Editing an antibody Fv against a DUF6036 protein

The target is a DUF6036 domain-containing protein from Bacillota, possibly one domain of it: MLEYESTIISPKYKERAIKLNKFRYLNVYLLSPEDIIVSKIIRLEQKDIEDIDELIEIADKELINQIIDEVLLRDDLYESKKNQFIKRLPQFKERYYV

The starting Fv: VH: EVQLQQSGPELVKPGASVKMSCKASGYTYTNFVMHWNKQSHGKSLEWIGYIILKSGKLGYNHKFKGKATLTVDKSSSTAYMDVRTLTSEDSAVYYCGRLFRSPNSYWGQGTTLTVSS VL: DVLMTQTPLSLPVSLGDQASISCRSSQTYPDENFKLLVEWYLQKPGQSPKLLIYKNSNRASGVPDRFSGSGSGTDFTLKISRVEAEDLGVYYCFQSRPSRSTFGGGTKLEIK

Here is the predicted structure of the unmutated complex.
């Protein structure tokens, strides 16, 4: 098992993503800025913070909160990952006015 | 080009209230965080609070809670600040500004408030 | 809640001198992955403040390279390598958080 199905993303990410059609045998999607930002909350290493700092200027903060809620409603995440995500939320929201 | 145009000077009596405005134009930012600041003559800048133009989400310096009230008219991109129960200590220049962590910041020209008997 | 202590309050210099201004925050983020971000502003007499440094060390658009910012944690410094007449005025450090944004008390850079 490759396992990264524990990736912290909304199950609705495809509704916002851009599909890249240059691959004949693969479905490749570009995530929305908001989905990318939420996916980085659990790790928050320096590179992730730099990425979020750049994206937050164009992101819809109400949508970020919606995506956070969608992630929190998943029942297919390992509890340790979900708990780490929840632990990071208050400081993330304070730093970015979310 | 981003511009912040503030309302003109105010001369008011103690005990009154005043409402001043800050109109933002020329911006493309989704997340325009508008800050308000006070500067009494010859004194340092004090932060009053912020309001996000799109959502109306706001926060205050606790010193100004109950003294200042921030609102926004989203359709005109205009932020407002009401200052109530005026005393001479409220005499100051009040600035609106975009002070959010970016290579450019923008300040309004300031609104001079004079509270005098 | 957050206090930004700025020193010195007055900094007399001769043109061409190096100048250094310090700013200390009483708090930072509990999670060490989040770093406090400080901006530096210059206010000349009769003018609105203008941004010099954002995110601790990045120069704003059009700011000469004689200005540099540094620091991390709770201690931050603005340096001017060679003071020019146009640099005179009052310098402020500023940090922003949703309910805890704070200016430092200001440093007046003036001729001896």
């Amino acid at each position: 098992m490759l396992e990264y199905e524990s990736t912290i993303i909304s199950p609705k990410y495809k509704e916002r993503a851009i599909k890249l059609n240059k691959f004949r045998y693969l479905n490749v999607y570009l995530l929305s800025p908001e989905d990318i930002i939420v996916s980085k909350i659990i790790r928050l290493e320096q590179k992730d913070i730099e990425d979020i700092d750049e994206l937050i200027e164009i992101a819809d903060k109400e949508l970020i909160n919606q995506i956070i809620d969608e992630v929190l409603l998943r029942d297919d995440l390992y509890e340790s990952k979900k708990n780490q995500f929840i632990k990071r939320l208050p400081q993330f929201k304070e730093r970015y006015y979310v | 080009e981003v511009q912040l145009q503030q309302s003109g000077p105010e001369l008011v009596k103690p005990g009154a209230s005043v409402k001043m405005s800050c109109k933002a134009s020329g911006y493309t930012y989704t997340n325009f965080v508008m800050h308000w600041n006070k500067q009494s003559h010859g004194k340092s800048l004090e932060w009053i609070g912020y309001i996000i133009l799109k959502s109306g989400k706001l926060g205050y310096n606790h010193k100004f809670k109950g003294k200042a009230t921030l609102t926004v008219d989203k359709s005109s991109s205009t932020a407002y600040m009401d200052v109530r129960t005026l005393t001479s200590e409220d005499s100051a220049v009040y600035y609106c500004g975009r002070l959010f962590r970016s290579p450019n910041s923008y300040w309004g020209q300031g609104t001079t408030l004079t509270v005098s008997s | 809640d957050v206090l930004m202590t700025q020193t010195p309050l007055s900094l007399p210099v001769s043109l061409g001198d190096q100048a250094s201004i310090s700013c200390r925050s009483s708090q930072t983020y509990p999670d060490e992955n989040f770093k406090l971000l400080v901006e530096w502003y210059l206010q000349k007499p009769g003018q609105s403040p203008k941004l010099l440094i954002y995110k601790n060390s990045n120069r704003a658009s059009g700011v000469p390279d004689r200005f540099s910012g540094s620091g991390s944690g709770t201690d931050f410094t603005l340096k001017i390598s060679r003071v020019e007449a146009e640099d005179l005025g009052v310098y402020y450090c500023f940090q922003s958080r949703p309910s805890r944004s704070t200016f430092g008390g200001g440093t007046k850079l003036e001729i001896k």

The site spans a helical, partly acidic stretch from L44 to K61 and the target's C-terminal end, R88 to Y97. VL mostly meets Q91, E94 and R95, while VH covers E57, K61 and Y97. Numbering is sequential along each chain; binder residues carry VH or VL, and unprefixed residues are the target's. All structures and binding effects here come from computation, with no experiment behind them.

1. VL Y29H replaces a CDR-L1 tyrosine that lies against R95. It renders the binder less potent in the prediction, so the start remains the current lead. The mutant has no reliable pose, but a smaller ring may support the arginine less well.

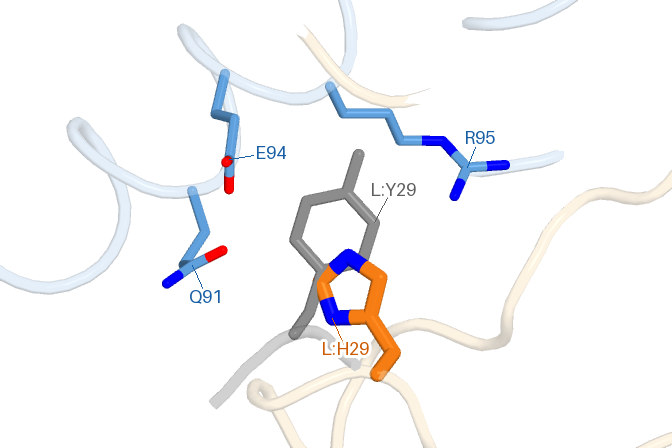
VL Y29H near Q91, E94 and R95, with the old side chain gray, the new one orange and target residues blue. Dashes in these pictures mark polar contacts in a single prediction; the discussion ignores those that don't recur across predictions.

2. This mutant combines VH N31L, Y50M and F100Y with VL S96V. VH N31 hydrogen-bonds to the I56 and A59 backbone and touches K61, both VH rings contact Y97, VH F100 also meets E57, and VL S96 grazes Y97. Relative to the current lead, the predicted interaction is much weaker. The placement is uncertain, though leucine's inability to make those side-chain hydrogen bonds may contribute.

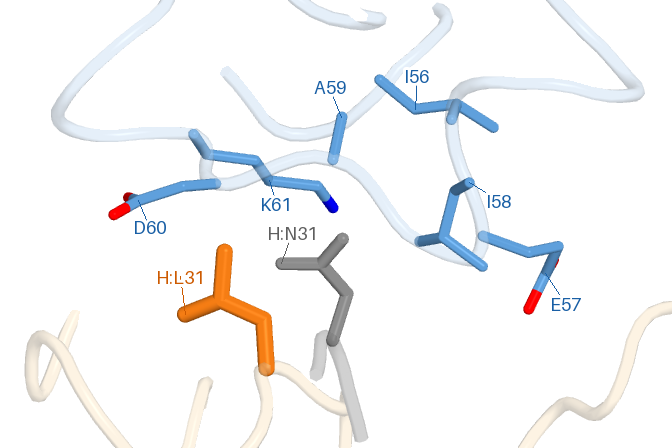
VH N31L, overlaid on the earlier pose, beside I56, A59 and K61.

3. VH L58T, F100Y and R101H change, respectively, a residue without steady contact, the ring against E57 and Y97, and an arginine that lies along R95 and bonds to its backbone. Predicted call: no difference. VH Y100 touches I56 and Y97, VH H35 gains contact with Y97, and neither other new residue engages. Relief of arginine-arginine repulsion might offset the lost bond.

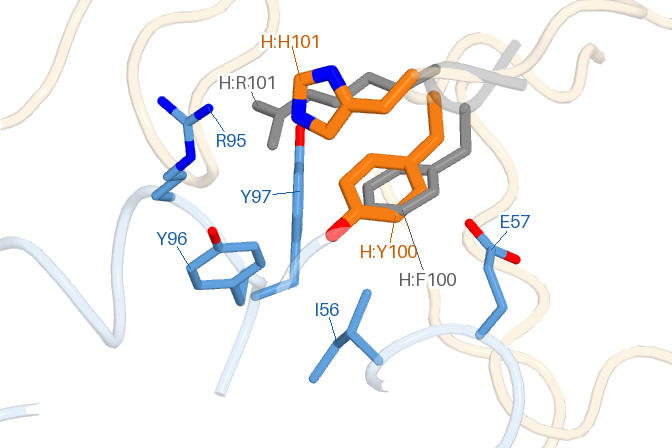
VH F100Y and R101H near I56, E57, R95 and Y97.

4. VH H35T replaces a CDR-H1 histidine that only brushes Y97. The mutant shows essentially unchanged predicted binding. Threonine makes no steady contact, and the salt bridge from VL K55 to D53 disappears, suggesting that neither contact matters much.

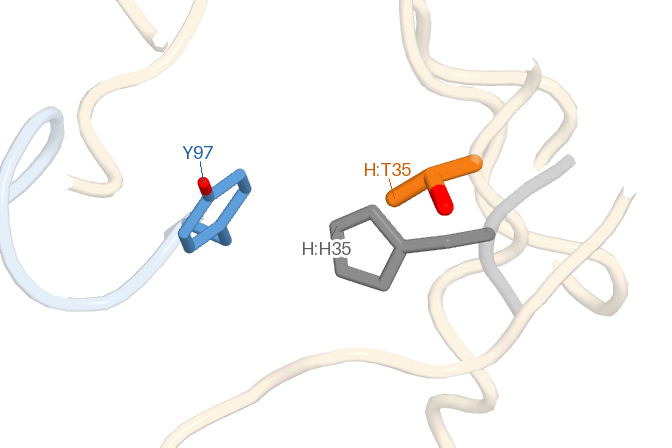
VH H35T beside Y97.

5. VL Y29G, N33S, K35Y and L37A rework CDR-L1. VL Y29 and L37 flank R95, VL K35 bonds to it through its own backbone, and VL N33 bonds to the L44 backbone. The set renders the binder less potent in the model. No dependable pose emerges; trimming two side chains around R95 is a plausible cost.

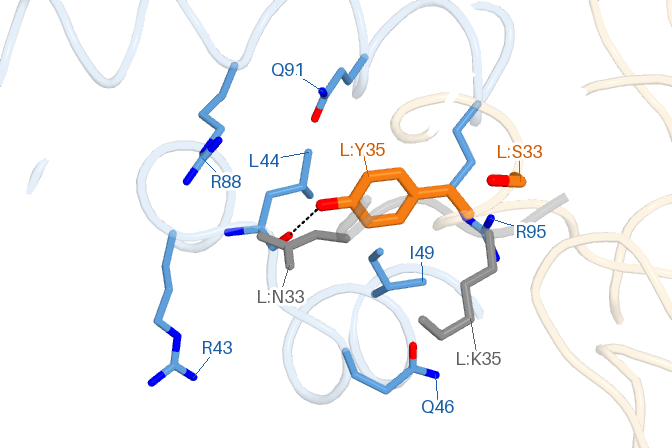
VL K35Y and N33S near L44, Q91 and R95.

6. VL P30A replaces a proline resting on Q91. Relative to the current lead, the computed interaction is neither stronger nor weaker. The alanine backbone hydrogen-bonds to Q91, perhaps compensating for the lost ring, and VH K54 gains a salt bridge to D60.

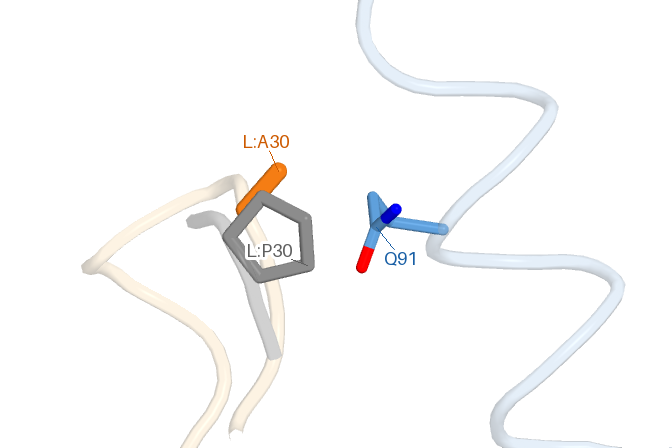
VL P30A beside Q91.

7. VL D31E lengthens an acid that pairs with R88 and bonds to Q91 through its backbone. Predicted call: no difference. Glutamate keeps both interactions, so the extra methylene seems easily accommodated.

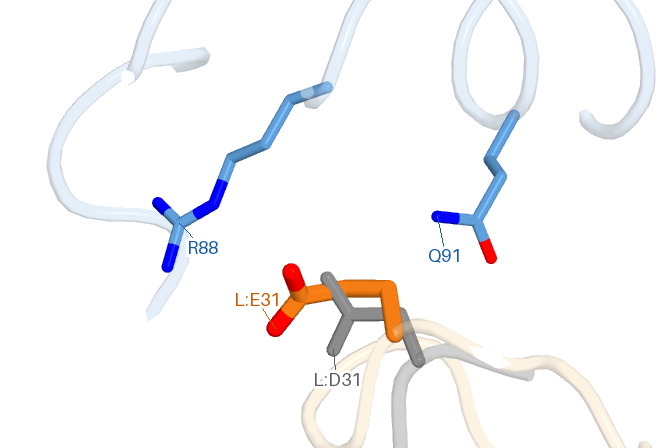
VL D31E with R88 and Q91.

8. VL D31E returns with VL P98L and VH Y50F and S55V. VL D31 meets R88 and Q91, VL P98 sits against E94 and Y97, VH Y50 contacts Y97, and VH S55 skims E62. The mutant shows sharply reduced predicted binding and cannot be placed reliably. Since VL D31E alone is neutral, suspicion falls on the others, two of which border Y97.

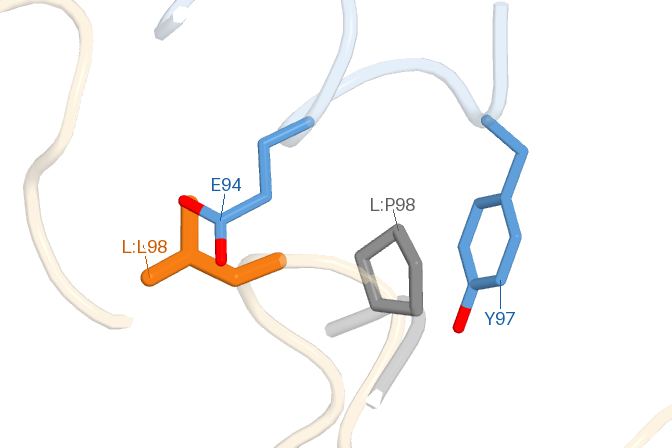
VL P98L, overlaid on the earlier pose, near E94 and Y97.

9. VL D31W swaps that same acid, the partner of R88 and Q91, for a large aromatic. It renders the binder more potent in the prediction and becomes the current lead. Tryptophan keeps the backbone bond to Q91, hydrogen-bonds to the L44 backbone, and covers L44, R88 and Q91. That buried surface probably outweighs an exposed salt bridge. VH K54 also pairs with D60, but it does so in neutral mutant 6 too.

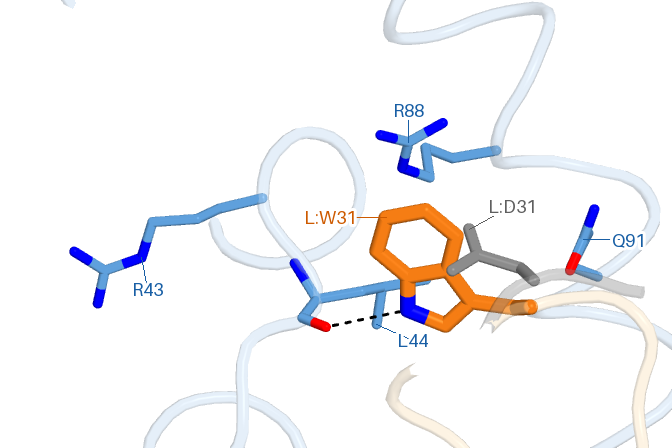
VL D31W among R43, L44, R88 and Q91.

10. VH K54N and P103E accompany VL W31D and F34L. VH K54 pairs with D60, VH P103 has no steady contact, VL W31 covers L44, R88 and Q91, and VL F34 nestles among L44, I49, Q91, F92, R95 and Y96. Relative to the current lead, the predicted interaction is far weaker, without a trustworthy pose. Undoing the tryptophan probably costs something, and shrinking its well-surrounded aromatic neighbor may add to that.

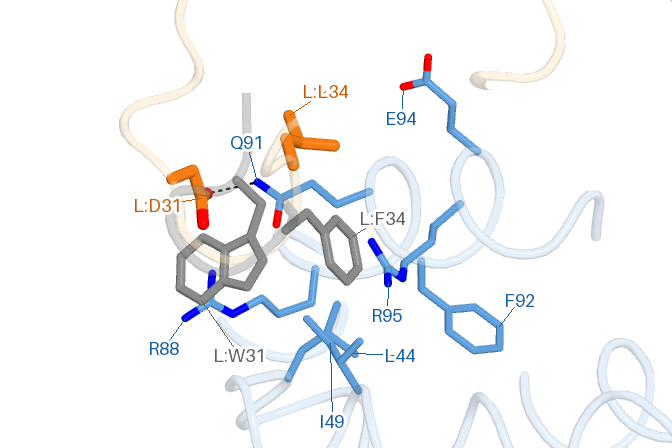
VL F34L and W31D near L44, I49, R88, Q91 and R95.

11. This mutant carries VH T30K, VH V33I and VL K35Q. VH T30 bonds to the E57 backbone, VH V33 touches Y97, and the VL K35 backbone bonds to R95. Predicted call: better, and all three enter the current lead. VH K30 contacts I58 and bonds to its backbone, while the other two keep their partners. VL Y29 gains a hydrogen bond to E94, though VL W31 lets go of L44 and R88. Adding positive charge near acidic residues and removing it near R95 could both help, but neither is tested separately.

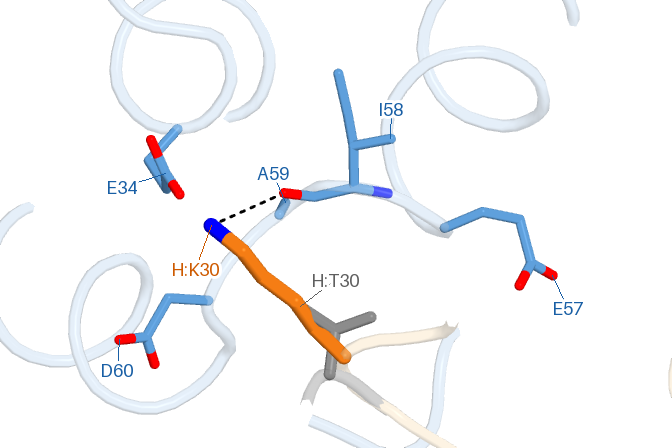
VH T30K near E57, I58, A59 and D60.

12. VH F100G joins VL N33Y, F34W and R97K. VH F100 contacts Y97, VL N33 bonds to L44 and Q91, VL F34 fills the space between L44, I49 and Y96, and VL R97 pairs with E94. The mutant shows greatly reduced predicted binding. Its pose is unresolved, but two enlarged neighbors may overcrowd CDR-L1.

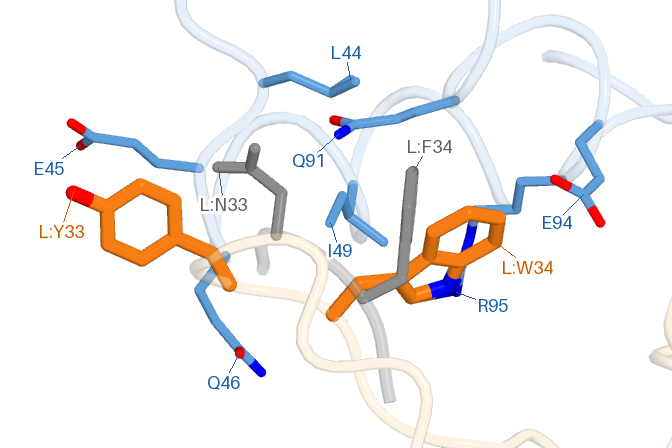
VL F34W and N33Y near L44, I49, Q91 and R95.

13. VH I33R, K54R and R101F alter the residues that meet Y97, D60 and the R95 backbone, respectively. They render the binder far less potent in the model, with no convincing pose. Burying a charge against Y97 could be costly, as could putting a hydrophobic ring where arginine donates a hydrogen bond.

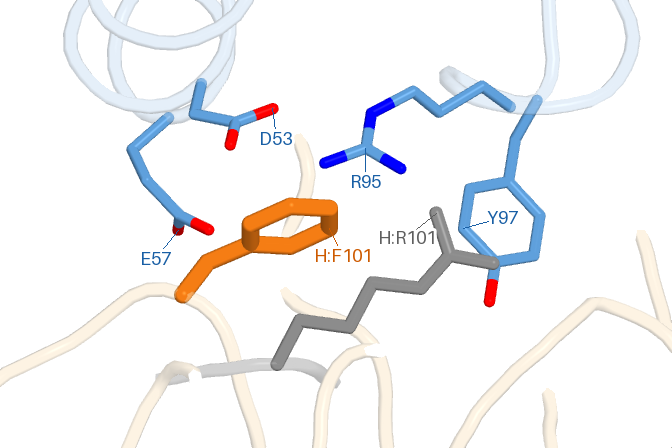
VH R101F near D53, E57, R95 and Y97.

14. VH N31S, K57Q and F100G come with VL L36I. VH N31 bonds to the I56 and A59 backbone and touches K61, VH K57 touches V98, VH F100 contacts Y97, and VL L36 has no steady partner. Relative to the current lead, the predicted interaction is stronger, and all four are kept. VH S31 bonds to the K61 backbone and VH Q57 to the Y97 backbone, while the other two make no steady contact. VH I33, S55 and R101 gain packing against K61, E62 and R95, although the VL Y29 bond and VL K55 bridge go. VH may be settling closer, but no edit can claim the credit. VH F100G is tolerated here, which points toward the VL edits in mutant 12.

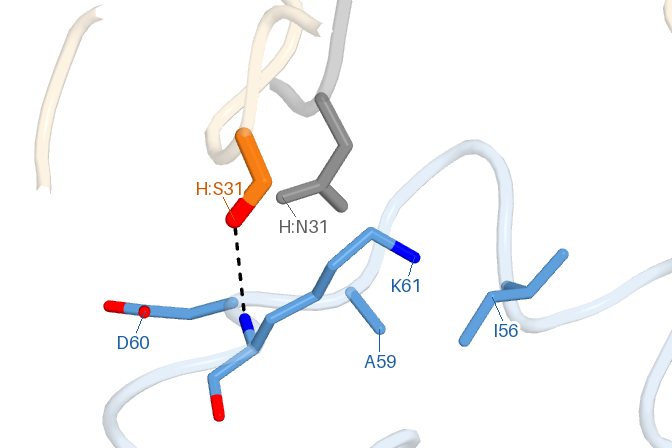
VH N31S near I56, A59, D60 and K61.

15. VH S31D is combined with VL R97Y, P98K and S101I. VH S31 bonds to the K61 backbone, VL R97 and P98 both meet E94 and Y97, and VL S101 brushes Y97. Predicted call: much worse. There is no firm pose to inspect, but aspartate near D60 may be repelled, and CDR-L3 may lose its fit.

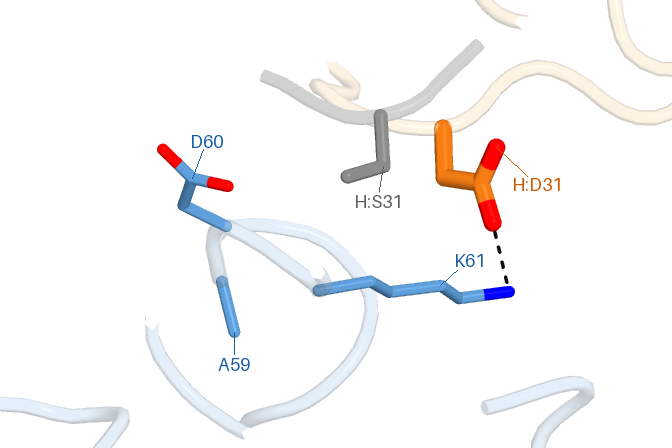
VH S31D near A59, D60 and K61.

16. VH S31N and I33V restore starting residues, alongside VH R101F. Beforehand, VH S31 and I33 both touch K61, VH I33 also meets Y97, and VH R101 holds R95. The mutant shows much reduced predicted binding and is dropped. VH N31 bonds to the A59 backbone, VH V33 keeps only Y97, and VH F101 turns to D53, I56 and Y96. The VH S102 bond to E57 and packing against E62 also go. New contacts, including VL W31 with P90 and a restored VL K55 bridge, apparently cannot compensate.

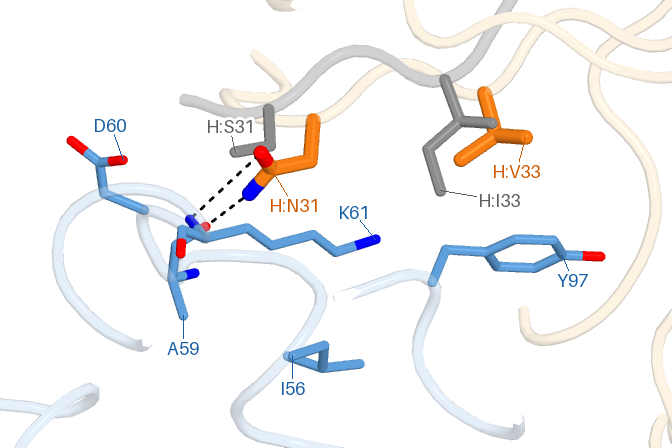
VH S31N and I33V near A59, K61 and Y97.

The best design overall is mutant 14, carrying VH T30K, N31S, V33I, K57Q and F100G with VL D31W, K35Q and L36I. It is predicted to bind far better than the start, with moderate confidence in the modelled interface: VH: EVQLQQSGPELVKPGASVKMSCKASGYTYKSFIMHWNKQSHGKSLEWIGYIILKSGQLGYNHKFKGKATLTVDKSSSTAYMDVRTLTSEDSAVYYCGRLGRSPNSYWGQGTTLTVSS VL: DVLMTQTPLSLPVSLGDQASISCRSSQTYPWENFQILVEWYLQKPGQSPKLLIYKNSNRASGVPDRFSGSGSGTDFTLKISRVEAEDLGVYYCFQSRPSRSTFGGGTKLEIK

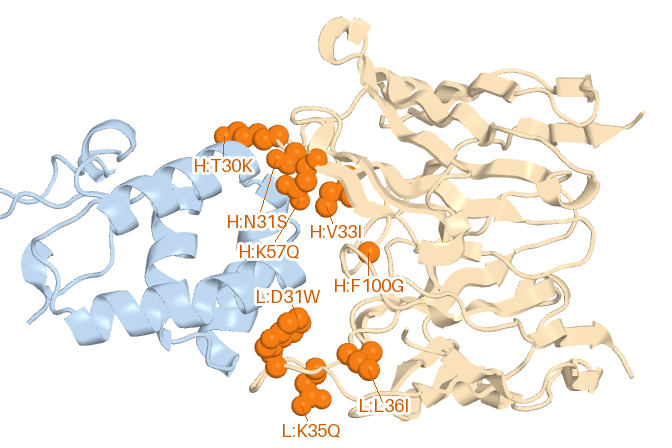
The final complex, with the target pale blue, the binder pale orange and changed side chains as orange spheres.

For this target, the predictions favor an aromatic CDR-L1: tyrosine at VL 29 against R95, tryptophan at VL 31 beside Q91, and phenylalanine at VL 34 near L44, I49 and Y96. Only the first two are supported by single edits. Around Y97 they favor uncharged packing from VH I33, VH Y50 and VL P98, while VH 100 needs no ring. Polar side chains at VH S31, Q57 and R101 and VL N33 reach the target's backbone, and VH K54 and R98 complement D60 and E57.

They disfavor shrinking VL Y29. More tentatively, because these edits come in groups, avoid resizing VL F34, replacing VL P98, and placing charge at VH 33, leucine or aspartate at VH 31, or phenylalanine at VH 101.